# Fitting a minibinder to a Bacillales inositol monophosphatase

The binder covers a patch of helices and loops on myo-inositol-1(or 4)-monophosphatase from Bacillales, where exposed phenylalanines lie among acidic side chains and accessible backbone groups. The 83-residue minibinder meets this surface mainly with helix 4 and the short tail after it, joined by part of helix 3.

Target sequence: MTSIDVDFCKKLLKAVGTGLNEKCKREERSSSVTDLFNQFELSNDWATNQIKVAMAEKYPNIHWSDSEFETQNQQKVEFQGEYWICDAIDGAVQFLQGIYSYTISLCLVRDGQPALSFVYDPSHDELFHAVAGEGAFLNGKRISVATKEKLEEAIVSTTPPSFPTKEIESTNLTLKGFGQIIPRAFAVRMLGSVSLQLAYTACGRLDGYYEFGDEFYNWIAGALLVQEAGGVVSDREGNSFRWGASGIIASNPVLHQKMKEELHAIYF

Starting binder sequence: MTAALRELRELLDPENAAARRVIRQIQAATEGDPELEDSHSADNIKALRAWRAANPDATADDSAEFVRQRLKLFVKFRRQRHR

All structures here are computed models, and every effect on binding is estimated from them rather than measured. Each mutant carries one binder edit and is compared with the running best from which it is made.

## Along helix 4

What does L73T do in helix 4?

Prediction: The modelled interface improves greatly. The binder's leucine lies against target F37, F40, E41, N44 and F69. Threonine gives up N44 and F69, keeps the others and hydrogen-bonds to target D45. Its methyl and hydroxyl groups probably suit a spot where aromatic and acidic residues meet. L73T is carried forward.

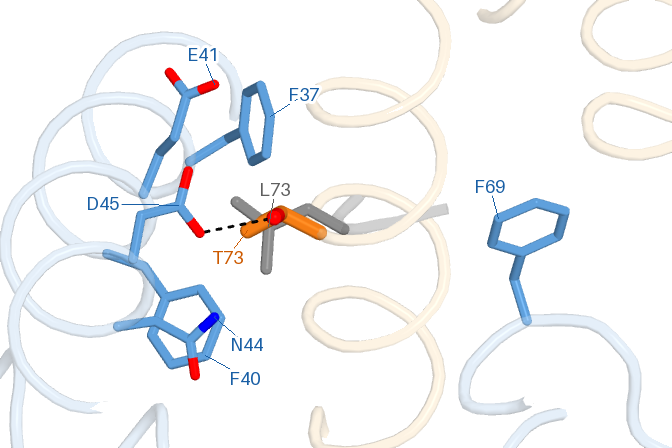
L73T with target F37, F40, E41, N44, D45 and F69; close-ups show the old side chain in gray, the new in orange and target residues in blue. These views use one predicted model apiece and draw its polar contacts as dashes; only those that persist from model to model count as bonds in the text.

How does K76L, a turn further along, affect binding?

Prediction: Predicted binding is much weaker. The lysine rests on target F40 and N44, hydrogen-bonds to N44 and forms a salt bridge with D87. Leucine can make neither polar bond, but the mutant cannot be placed reliably on the target, so it is unclear whether those losses or leucine's shape are responsible. K76 stays.

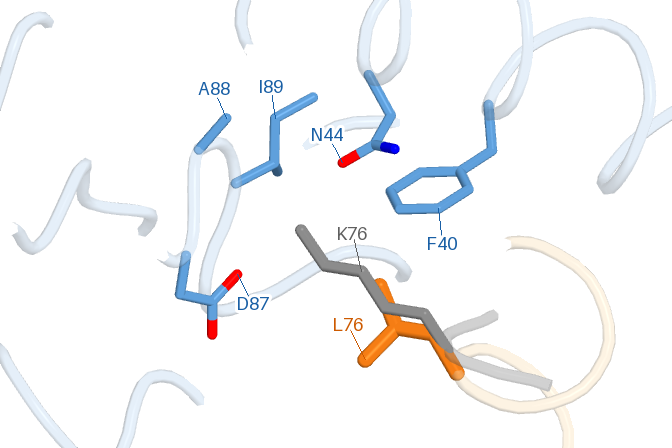
K76L, overlaid on the running best's pose, with target F40, N44, D87, A88 and I89.

What follows from R81M at the end of helix 4?

Prediction: This edit is predicted to improve binding. Arginine's hydrogen bond to the backbone of target S162 disappears, and methionine only grazes target V93. Nearby, binder R83 leaves target V194, settles against S162 and bonds to the P160 backbone. The benefit may therefore come from a repositioned tail more than from methionine's own contact. R81M joins the running best.

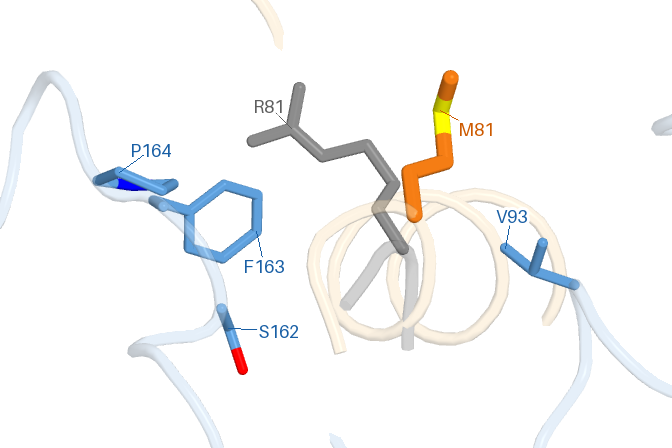
R81M with target V93, S162, F163 and P164.

How does helix 4 respond to R78P?

Prediction: The predicted effect is strongly negative. The arginine leans on target F163, although it lies near the like charge of target K166. With proline, no dependable bound arrangement emerges. Proline lacks the backbone hydrogen that a helix uses for bonding, so it plausibly distorts this segment. R78 is retained.

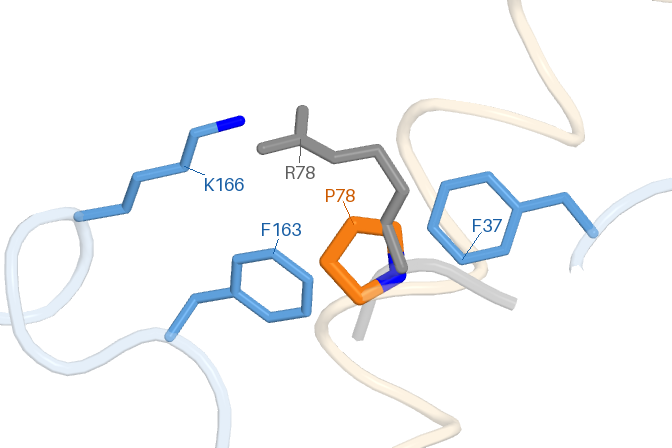
R78P with target F37, F163 and K166.

## Around target N38

What happens with R70H, earlier in helix 4?

Prediction: Predicted binding is reduced. Arginine hydrogen-bonds to target N38 and pairs with the charge of E41. Histidine touches F37 and hydrogen-bonds to E41, but loses the salt bridge and the N38 bond. Binder H40 and D43 also lose their target contacts. A shorter, mostly neutral side chain seems less able to support this network, and R70 stays.

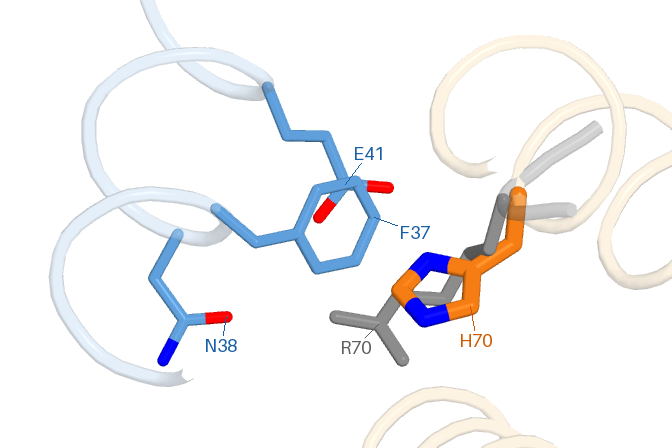
R70H with target F37, N38 and E41.

What is the effect of D43A in helix 3?

Prediction: The modelled interface deteriorates. Aspartate sits against target T34 and hydrogen-bonds to N38, whereas alanine makes no lasting contact. Binder H40 also leaves target F37, and binder R70 loses its bond to N38, suggesting that D43 helps seat its neighbours. The edit is dropped.

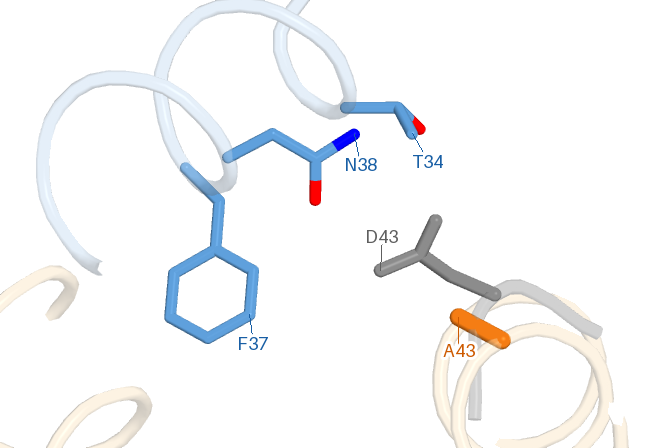
D43A with target T34, F37 and N38.

How does A47K, one turn along helix 3, fare?

Prediction: Predicted binding is stronger. Alanine has no consistent contact with the target, while lysine reaches far enough to hydrogen-bond to target N38. The gain likely comes from adding this bond without displacing others. A47K is carried forward with L73T and R81M.

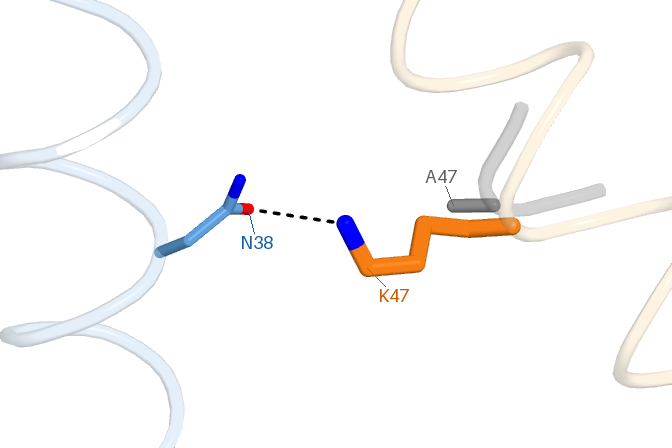
A47K with target N38.

What does S39A do, earlier in the same helix?

Prediction: Predicted binding is essentially unchanged. Serine and alanine both merely brush target T34, so the hydroxyl appears to contribute little. The running best keeps S39.

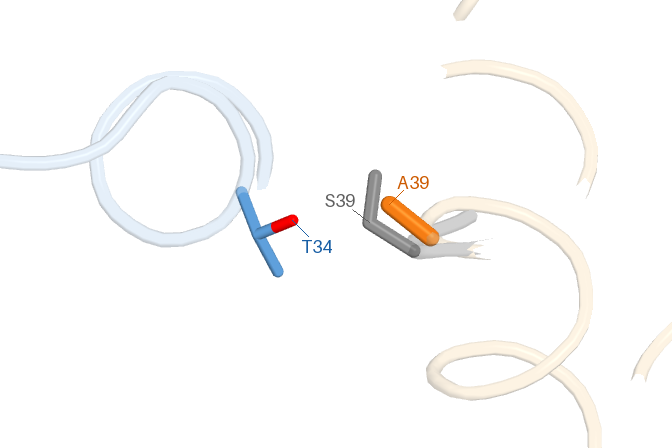
S39A with target T34.

## The central helix and its surroundings

What comes of K76I in helix 4?

Prediction: The predicted effect is about neutral. Lysine here contacts target F40 and bonds to N44, D87 and the I89 backbone. Isoleucine gives up those bonds and lies against target F40 and E68. Its packing may offset the loss, so a charge does not seem essential. The contacts do not explain why leucine fares so differently in an earlier background. K76 remains.

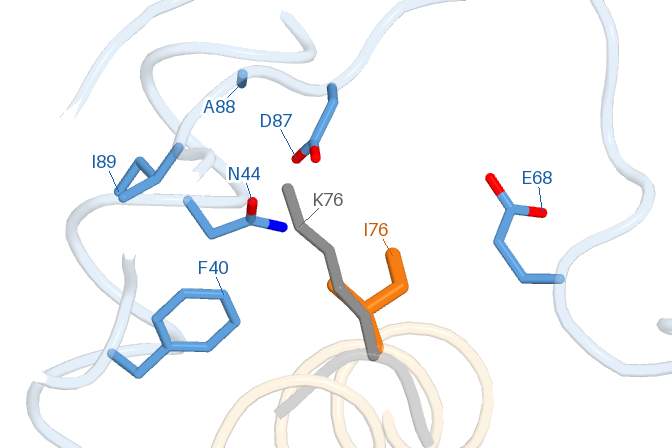
K76I with target F40, N44, E68, D87, A88 and I89.

How does E31Q, in a binder loop, affect the interface?

Prediction: The modelled interface holds about level. Both residues hydrogen-bond to target K166 through their own backbone, which is probably why the side-chain charge matters little. The edit is not kept.

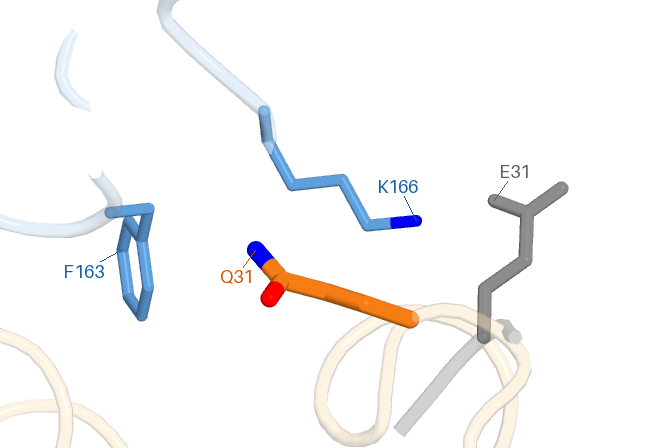
E31Q with target F163 and K166.

What is the outcome of R70M in helix 4?

Prediction: This edit is predicted to impair binding severely. Methionine only skims target F37 and E41, replacing neither arginine's N38 hydrogen bond nor its E41 salt bridge. Binder H40 and D43 lose their contacts, and D43 ends up near the like charge of target E41. Binder K47 now pairs with E41, apparently too little to make up for the disruption. R70 is kept.

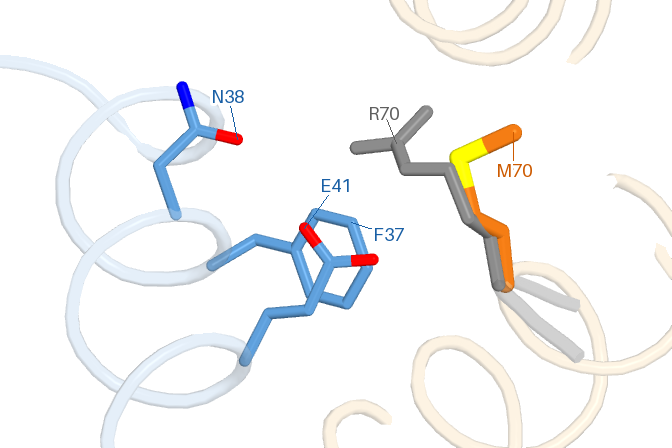
R70M with target F37, N38 and E41.

What does Q27E change in helix 2?

Prediction: Predicted binding stays about the same. Neither glutamine nor glutamate holds a contact with the target, so the added charge presumably lies too far away to count. Q27 stays.

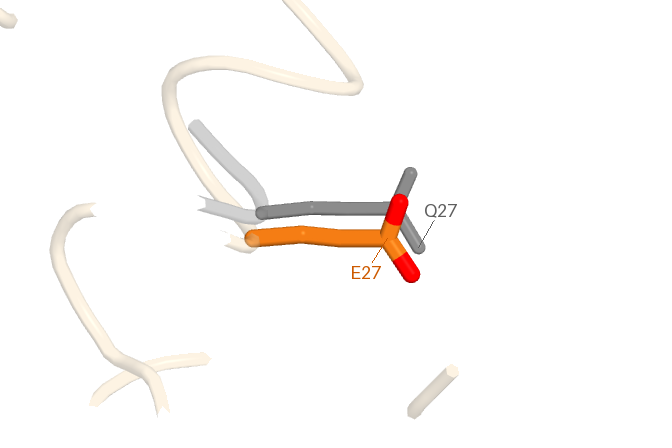
Q27E, with no target residue near enough to draw.

How does R70G play out in helix 4?

Prediction: Predicted binding is weaker. Glycine has no side chain to bond with target N38 or E41 and makes only glancing contact with F37 and E41. Binder K47 again pairs with E41, but this time H40 and D43 keep their contacts, which may explain the smaller penalty than with methionine. The running best retains arginine.

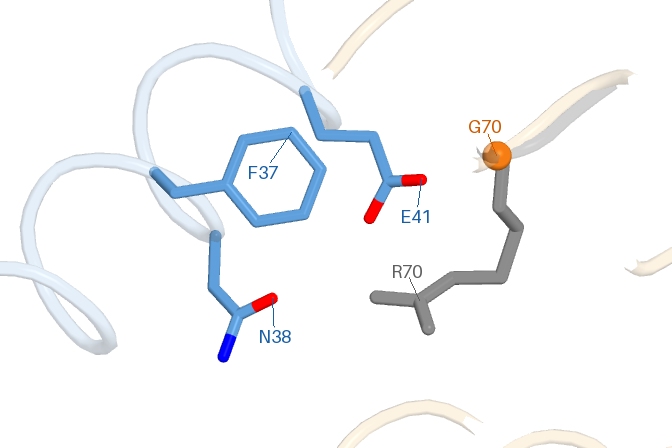
R70G with target F37, N38 and E41.

## The binder's tail

What results from R83N at the C-terminus?

Prediction: The predicted effect is negative. Arginine lies along target T159, S162 and E215, forms salt bridges with E211 and E215, and hydrogen-bonds to N218 and the P160 backbone. Asparagine makes only faint contacts in this region, probably because it lacks both the reach and the charge to engage the glutamates. R83 stays.

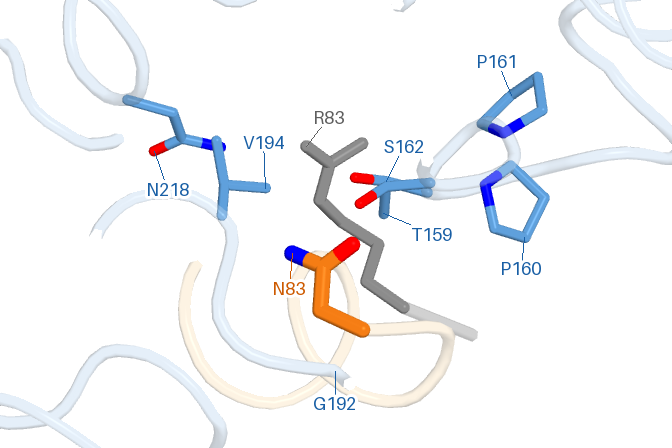
R83N with target T159, P160, P161, S162, G192, V194 and N218.

## The whole interface

The best design overall is L73T+R81M+A47K. Its interface is modelled with confidence, and its predicted binding is far stronger than that of the start.

Final binder sequence: MTAALRELRELLDPENAAARRVIRQIQAATEGDPELEDSHSADNIKKLRAWRAANPDATADDSAEFVRQRLKTFVKFRRQMHR

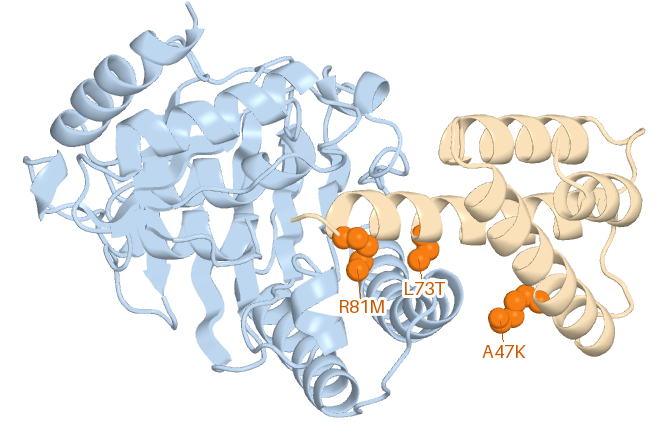
The final complex, with the target in pale blue, the binder in pale orange and side chains that differ from the start as orange spheres.

The predictions favor an unbroken helix 4 across the target's aromatic patch, with a small hydroxyl-bearing residue at binder position 73 to reach target D45. Binder F74 and F77 cover target F37, R79 pairs with target E215, and Q80 bonds to target backbone groups, although no mutant tests these positions.

Around that core, the models prefer arginine at 70 for target N38 and E41, aspartate at 43 and lysine at 47 for N38, methionine over arginine at 81, and arginine at 83 for target E211 and E215. Position 76 accepts lysine or isoleucine, and the edits tried at 27, 31 and 39 make little difference. The predictions argue against proline at 78, leucine at 76, and replacements that strip the polar bonds from 43, 70 or 83.